Substitutions in a minibinder against adenosylmethionine decarboxylase

The target is adenosylmethionine decarboxylase from the TACK group.

Target sequence: MNSEIRPKEVQIIAELYDVTEKEILDSPELMRKFLLEVAGAASEGAFHVHVHEFEPYGLSGFLMTGDGYVAIHTWPEHCYATVNIVSFSNPEWPWTVYKVVAGLLKPRQQNAVEIKSGLDFS

Starting binder: RRRRNEEERKKVERMRKVFPRSLPIIIRHLKRQVPDEERRDQAPEVIEDIRDSVEDAFERKLEKIDEEEAEEEEDQ

A model of the two together, with the target as the first chain:
Amino acid sequence: MNSEIRPKEVQIIAELYDVTEKEILDSPELMRKFLLEVAGAASEGAFHVHVHEFEPYGLSGFLMTGDGYVAIHTWPEHCYATVNIVSFSNPEWPWTVYKVVAGLLKPRQQNAVEIKSGLDFS
Amino acid sequence: RRRRNEEERKKVERMRKVFPRSLPIIIRHLKRQVPDEERRDQAPEVIEDIRDSVEDAFERKLEKIDEEEAEEEEDQ
């Protein structure tokens, strides 16, 4: 099936259950390294990375690249994370990022929703 | 040359313009999906931390572009 019109914006919202790489979910250092690795694999590197640490555990991570941004929130006590990926222009970028994220975190169960909006009239 | 600096500046300014509108939406979706009252109460702080750190990154990048332009002028 051919598509001649592409959406202007694409976002992925995902939930990751039973994340087997548990240490990434509650270590600010490992989370920062994880986000930098995602940026290198899916883009030409990170523009900025920020990690917020909750008490007693859990993190919120943010990655900005030239292609879009990623937000991740973790609940290490439940081996659970949520991920939001939004592209600025490239509609394929969010899925490229999602594959890297899932490959690194290795959840045993996951679901993802794609949100497409707008029209690219060029 | 100076054309690259102009395009880099425009790219950073576009990201800076769009970025603030996205954070509240992302955090709001998290609040609704997970019934963690403690994290829900901290959501404004998370938004402020992310916004401040990203704004600092924008400012640093623009300052570097300005410094490169100034150094090129002195070399001439």

All structures and binding effects here are computational predictions, with no experimental measurements behind them.

Step 1. The substitutions were Lys11Val, Phe19Leu, Arg39Lys and Asp49Tyr. Lys11 grazed target Gly66, Phe19 rested on target Phe62 and Met64, and Asp49 hydrogen-bonded to target His52. Arg39 lay against the target's Phe54 and Trp75, bonded to its backbone at Tyr57 and Thr74, and salt-bridged to its Glu77. Predicted affinity was far lower than the starting binder's, which stayed the parent sequence. No reliable complex emerged. Lysine keeps the charge but lacks arginine's flat, multiply bonding guanidinium group, one possible cause.

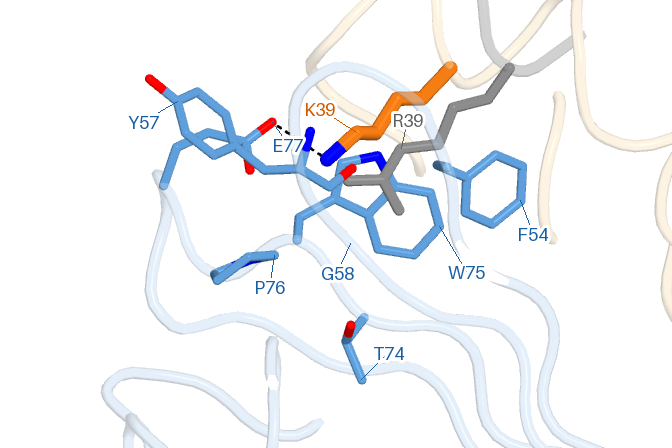
Arg39Lys near target Phe54, Trp75 and Glu77, with the old side chain gray, the new one orange and target residues blue. Only one of the repeated predictions is pictured each time, with dashes for its possible hydrogen bonds; some don't hold up in repeat predictions, and the text doesn't count them.

Step 2. Val18Thr, Phe19Tyr, His29Gln and Lys61Arg came together. Val18 had no steady partner, Phe19 lay on target Phe62 and Met64, His29 brushed target Ile13 and Asn84, and Lys61 leaned on target Phe47. The variant was predicted to outperform the parent sequence, and replaced it. Thr18 and the backbones of Met15 and Tyr19 now hydrogen-bonded to target Tyr69. Thr18 also met target Phe88, Gln29 settled against target Asn84, and Arg61 stayed on Phe47. Threonine adds a hydroxyl at about valine's size, which may have helped, though no substitution was isolated.

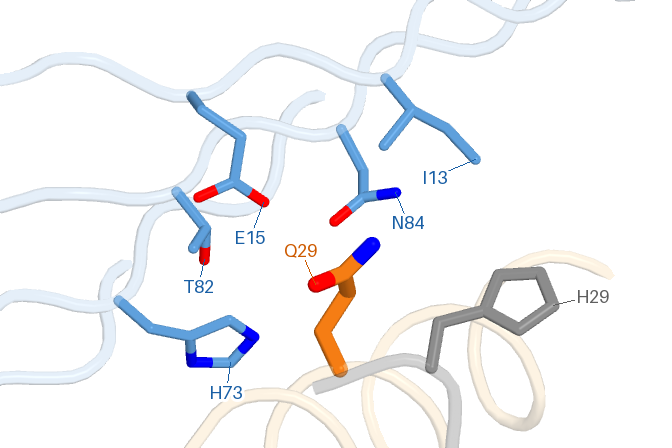
His29Gln near target Ile13, His73 and Asn84.

Step 3. This step combined Thr18Ala, Arg39Gln, Val46Glu and Ala57Leu. On the target, Thr18 had engaged Tyr69 and Phe88; Arg39, Phe54, Trp75 and the Thr74 backbone; Val46, His52 and Phe54; and Ala57, Phe47 and His48. Next to the parent sequence, the variant was predicted to bind far worse, and it was dropped. Its placement was uncertain. Removing hydrogen-bonding groups and putting a charge against an aromatic patch could both have hurt.

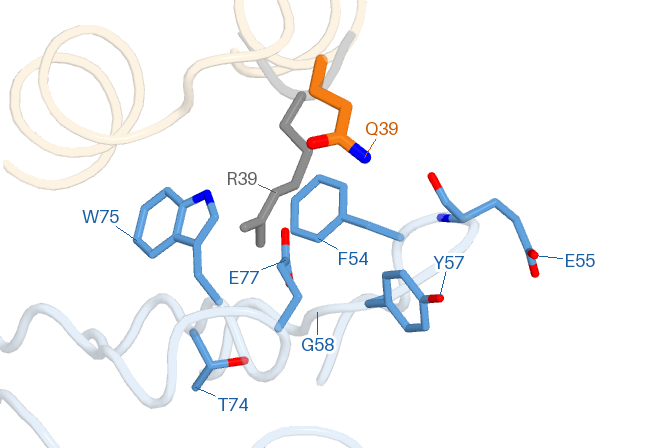
Arg39Gln, laid onto the earlier design's pose, near target Phe54, Thr74 and Trp75.

Step 4. Val12Thr and Ala57Val accompanied Arg39Gln. Val12 only skimmed target Phe47, Ala57 sat against target Phe47 and His48, and Arg39 held its site by target Trp75. Computed affinity was far lower than for the parent sequence, which was kept. Again no dependable pose formed. Glutamine is shorter than arginine and uncharged, while valine's branching suits a helix less well than alanine does, so either might have contributed.

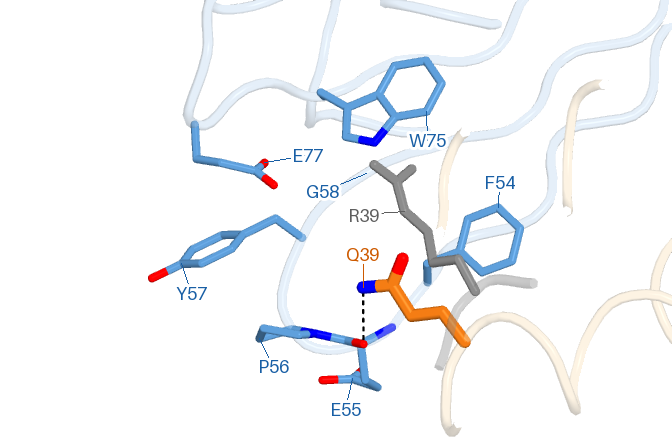
Arg39Gln near target Phe54, Tyr57 and Trp75.

Step 5. The substitutions were Ile25Thr, Gln29Asn, Asp36Met and Asp49Gln. In helix 1, Ile25 covered target Gln11, Asn84 and Val86, and Gln29 touched Asn84. The loop residue Asp36 sat near the like-charged target Glu77, and Asp49 bonded to target His52. In the predictions this variant underperformed the parent sequence and was set aside. Met36 reached target Trp75 and Gln49 kept the His52 bond, but Thr25 and Asn29 lost steady contact, and the bonds to target Tyr69 disappeared. The smaller side chains probably fell short of the target's sheet.

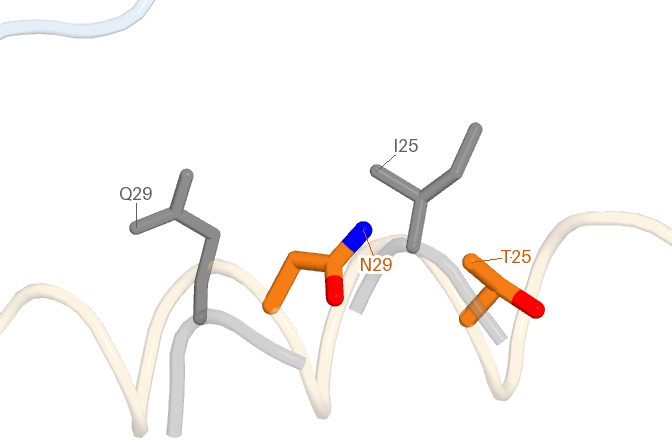
Gln29Asn and Ile25Thr, with the old binder laid onto the new pose and no target residue close enough to draw.

Step 6. Glu38Gln, Gln42Glu and Val46Gln all lay in helix 2. Glu38 grazed target Glu55, Gln42 rested on target Phe54, and Val46 on target His52 and Phe54. Against the parent sequence, the variant was predicted to bind far worse and was not kept. The local contacts survived, and Gln46 even added a hydrogen bond to target Ser60, so they do not explain the result. Farther away, Met15 and Thr18 lost their bonds to target Tyr69, and Arg21 left target Phe88.

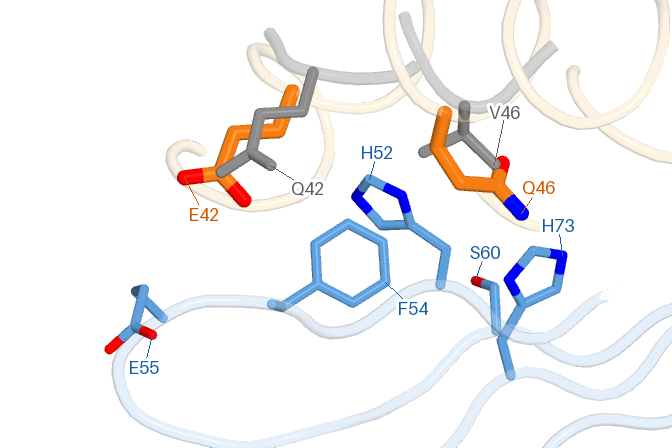
Val46Gln and Gln42Glu near target His52, Phe54 and Ser60.

Step 7. Met15Tyr, Asp36Leu, Arg39Val and Ile50Arg were applied together. Met15 had contacted target Phe47 and Tyr69, Asp36 neighboured target Glu77, Arg39 lay along target Phe54 and Trp75, and Ile50 covered target His50 and Phe62. Modelled affinity was far lower, leaving the parent sequence unchanged. No trustworthy arrangement was found. Valine cannot supply arginine's side-chain hydrogen bonds, and a charge at binder position 50 would probably be costly to bury against Phe62.

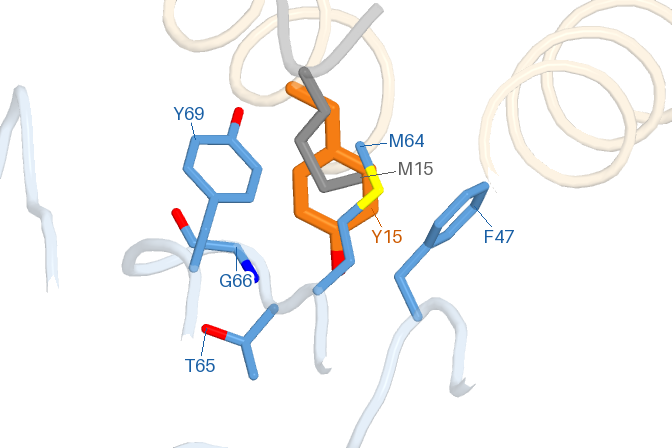
Met15Tyr, laid onto the earlier design's pose, near target Phe47, Met64 and Tyr69.

Step 8. Next came Arg21Lys, Leu30Ala, Ile50Leu and Ala57Gly. On the target, Arg21 had touched Phe88; Leu30, His73; Ile50, His50 and Phe62; and Ala57, Phe47 and His48. The variant was predicted to fall far behind the parent sequence and was discarded. Ala30 and Leu50 kept their partners, but Lys21 disengaged and Gly57 made only glancing contact. The bonds to target Tyr69 vanished too. Thinner packing at both ends of the interface may have outweighed new contacts from Met15 and Gln42.

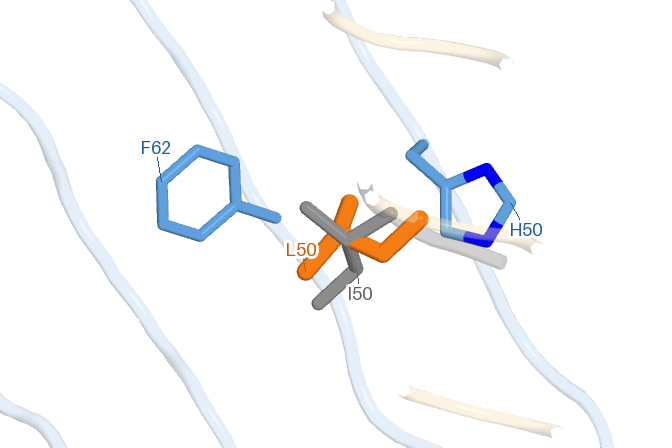
Ile50Leu beside target His50 and Phe62.

Step 9. This variant carried Val12Tyr, Arg21Phe, Ile25Tyr and Ile50Ser. Val12 had brushed target Phe47, Arg21 met target Phe88, Ile25 covered target Gln11, Asn84 and Val86, and Ile50 lay on target His50 and Phe62. Relative to the parent sequence, which stayed, it was expected to bind far worse. It could not be placed with confidence. The added rings may have crowded helix 1, while serine would leave the greasy Phe62 surface poorly covered.

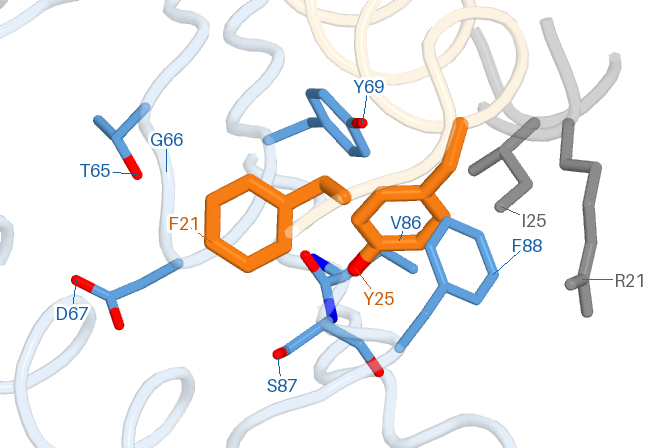
Ile25Tyr and Arg21Phe, laid onto the earlier design's pose, near target Tyr69, Val86 and Phe88.

Step 10. The substitutions were Tyr19Ile, Ile25Asn, Ile26Leu and Gln42Leu. On the target, Tyr19 had contacted Met64 and Tyr69; Ile25, Gln11, Asn84 and Val86; Ile26, Phe62 and Ala71; and Gln42, Phe54. Predicted affinity was far below that of the parent sequence, which was retained. The binder shifted, with Ile19 also reaching target Phe88, Leu26 moving to target Tyr69 and Asn84, and Leu42 only grazing Phe54. The Tyr69 hydrogen bonds were lost. Asn25 found no steady partner, as with Thr25 earlier, suggesting that small polar residues fit poorly there.

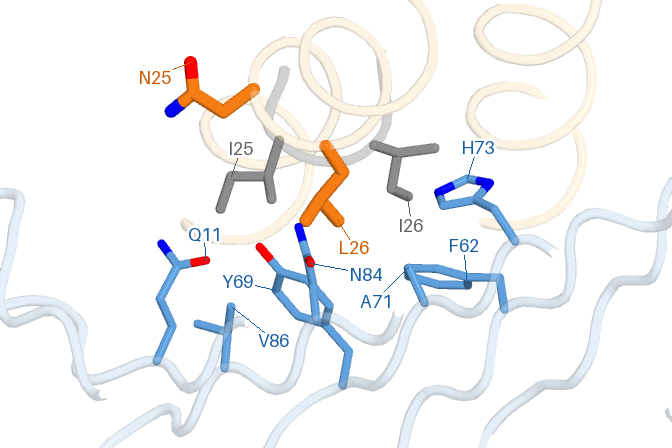
Ile26Leu and Ile25Asn near target Phe62, Tyr69, Asn84 and Val86.

Step 11. Met15Gln, Leu30Ala, Val54Gly and Glu59Asp were combined. Met15 had engaged target Phe47 and Tyr69, Leu30 target His73, and Val54 target Phe62 and Met64, while Glu59 had no regular partner. The variant was computed to underperform the parent sequence by a wide margin and was dropped. No credible pose resulted. Hydrophobic surface was removed at several sites at once, so the cause could not be narrowed down.

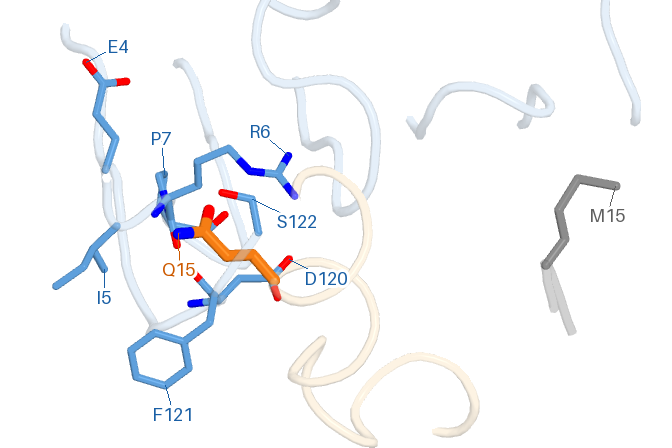
Met15Gln, laid onto the earlier design's pose, with target Ile5, Arg6, Pro7 and Phe121 drawn.

Step 12. This step made Leu30Met, Asp49Glu, Phe58Trp and Arg61Lys. Leu30 had touched target His73, Asp49 bonded to target His52, and Phe58 and Arg61 leaned on target Phe47, with Phe58 also reaching target Met64. Next to the parent sequence, the variant was predicted to bind worse, so it was not adopted. Most of these contacts persisted, but Trp58 missed Met64, and helix 1 traded its hydrogen bonds to target Tyr69 for other packing. The larger ring may have nudged the binder, though that was not tested alone.

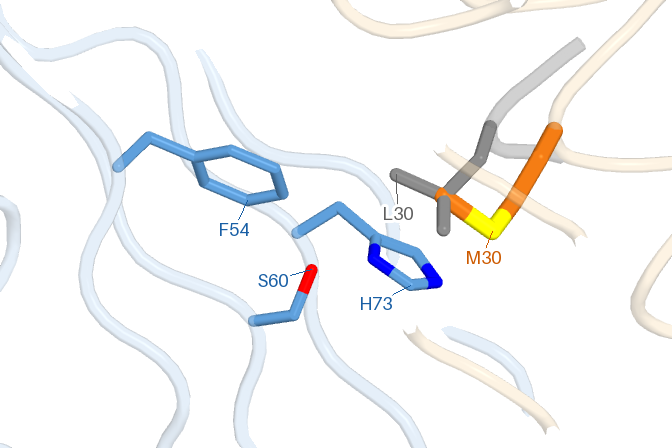
Leu30Met near target Phe54, Ser60 and His73.

Step 13. The substitutions were Arg14Val, Glu38Leu, Arg39Leu and Ala57Val. Arg14 and Arg39 had bonded to the target backbone at Gly66 and Thr74, respectively. Glu38 skimmed target Glu55, and Ala57 sat against target Phe47 and His48. Computed affinity was far lower, and the parent sequence stood. The complex was poorly defined, as with every earlier replacement of Arg39. Leucine might cover target Phe54 and Trp75, but its side chain cannot hydrogen-bond.

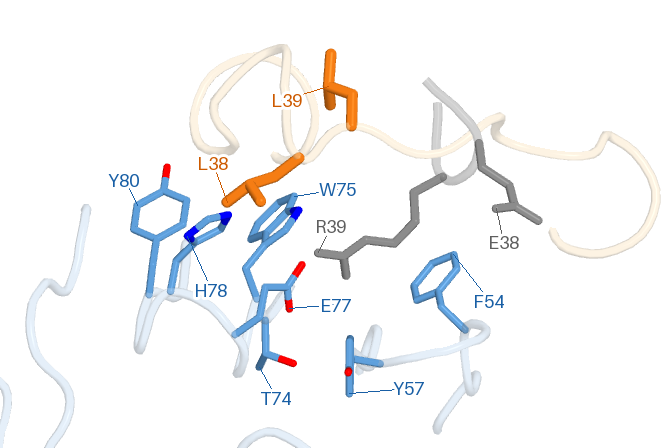
Arg39Leu and Glu38Leu, laid onto the earlier design's pose, near target Phe54, Thr74 and Trp75.

Step 14. Ser22Ala, Ile50Leu, Val54Gly and Phe58Leu came together. On the target, Ser22 had touched Tyr69; Ile50, His50 and Phe62; Val54, Phe62 and Met64; and Phe58, Phe47 and Met64. The variant was predicted to outperform the parent sequence and took its place. Ala22 added target Phe88, Leu50 extended to Met64, and the Gly54 backbone bonded to target His48, while Leu58 had no steady contact. Gln42 gained a bond to target His52 as Asp49 lost one. Less bulk may have let helix 2 settle closer. Ile50Leu and Val54Gly had each appeared in a losing variant, so context evidently mattered.

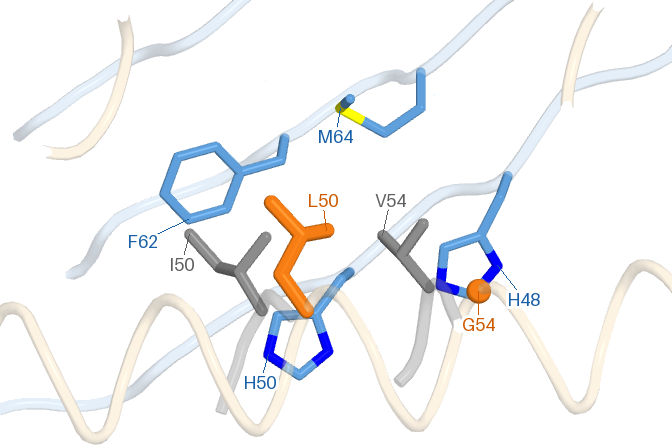
Ile50Leu and Val54Gly near target His48, His50, Phe62 and Met64.

Step 15. Glu38Arg, Ser53Pro and Arg61Gln were introduced in helix 2. Glu38 had brushed target Glu55, Ser53 hydrogen-bonded to target His48 and His50, and Arg61 rested on target Ala46. Compared with the new parent sequence, the variant was expected to bind far worse and was rejected. It had no reliable docked position. Proline is the likeliest cause, since it both removes serine's hydroxyl and disrupts helical backbone bonding.

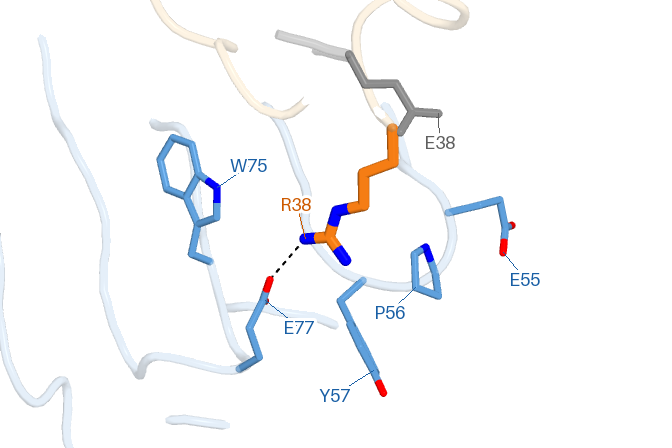
Glu38Arg near target Glu55, Trp75 and Glu77.

Step 16. The substitutions were Arg14Lys, Asp49Glu and Ala57Glu. Arg14 lay against target Gly66, Asp49 only grazed target His50 and His52, and Ala57 touched target His48. Predicted affinity was higher than for the parent sequence, and all three were carried forward. Lys14 added a salt bridge to target Asp67, Glu49 hydrogen-bonded to both His50 and His52, and Glu57 stayed on His48. Charge pairing and glutamate's extra reach plausibly helped, although Asp49Glu had not rescued step 12.

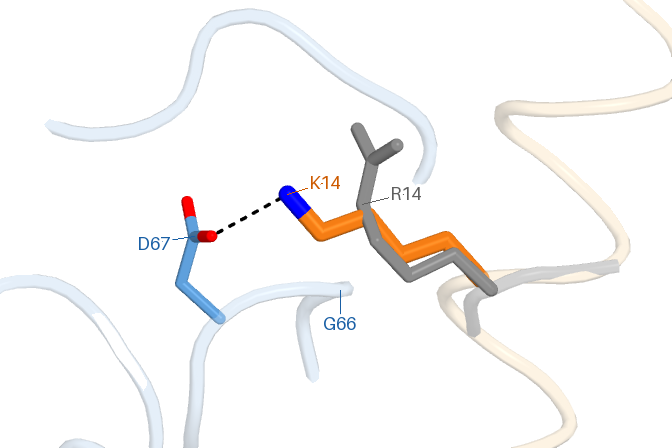
Arg14Lys beside target Gly66 and Asp67.

Step 17. Met15Gln was combined with Arg40Ala and Asp41Glu. Met15 nestled among target Ala46, Phe47, His48 and Thr65, whereas Arg40 and Asp41 had no steady target contact. The variant was predicted to underperform the parent sequence badly and was dropped. No convincing complex formed. A polar amide replacing methionine's flexible, nonpolar chain is the leading suspect, though the other substitutions could have affected the binder's fold.

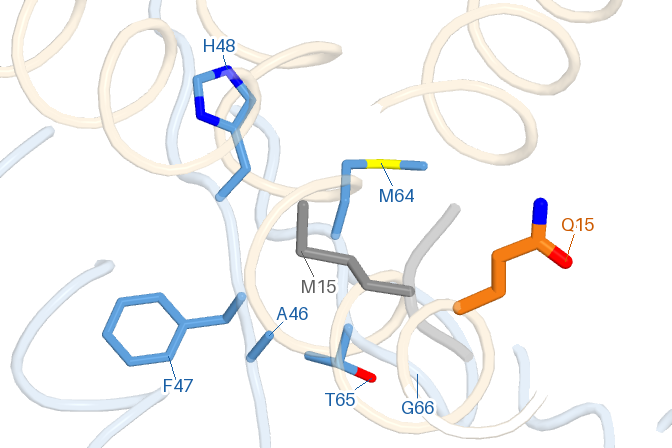
Met15Gln, laid onto the earlier design's pose, near target Ala46, Phe47, His48 and Thr65.

The best design came from step 16 and held the substitutions of steps 2, 14 and 16. It had a confidently modelled interface and was predicted to bind far better than the starting binder.

Final binder: RRRRNEEERKKVEKMRKTYPRALPIIIRQLKRQVPDEERRDQAPEVIEELRDSGEDELERRLEKIDEEEAEEEEDQ

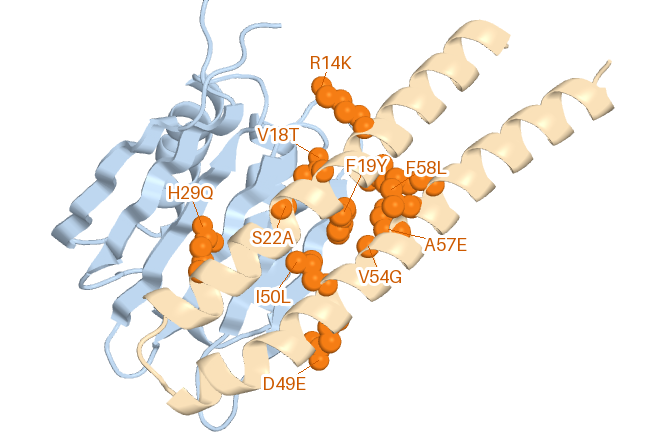
The whole final complex, with the target pale blue, the binder pale orange and side chains that differ from the start as orange spheres.

For this target, the predictions favored nonpolar binder residues over the exposed sheet: Met15 by target Phe47, Ala22 and Ile25 by target Phe88, Ile26 and Leu50 on target Phe62 and Met64, and Val46 by target Phe54. They also favored keeping Arg39, which lay against target Phe54 and Trp75 while bonding to the Thr74 backbone.

Around that core, the favored side chains were hydrogen bonders with suitable reach. Binder Gln42, Glu49 and Ser53 served the target's row of His48, His50 and His52. Binder Thr18 ended up bonded to the target backbone at Thr65 and Gly66, Gln29 to target Gln11 and Tyr69, and Lys14 paired with target Asp67.

The predictions argued against replacing binder Arg39 or Met15, small polar residues at position 25, a polar or charged residue at 46 or 50, and proline within helix 2. Since every substitution arrived with others, these preferences are inferences from combinations.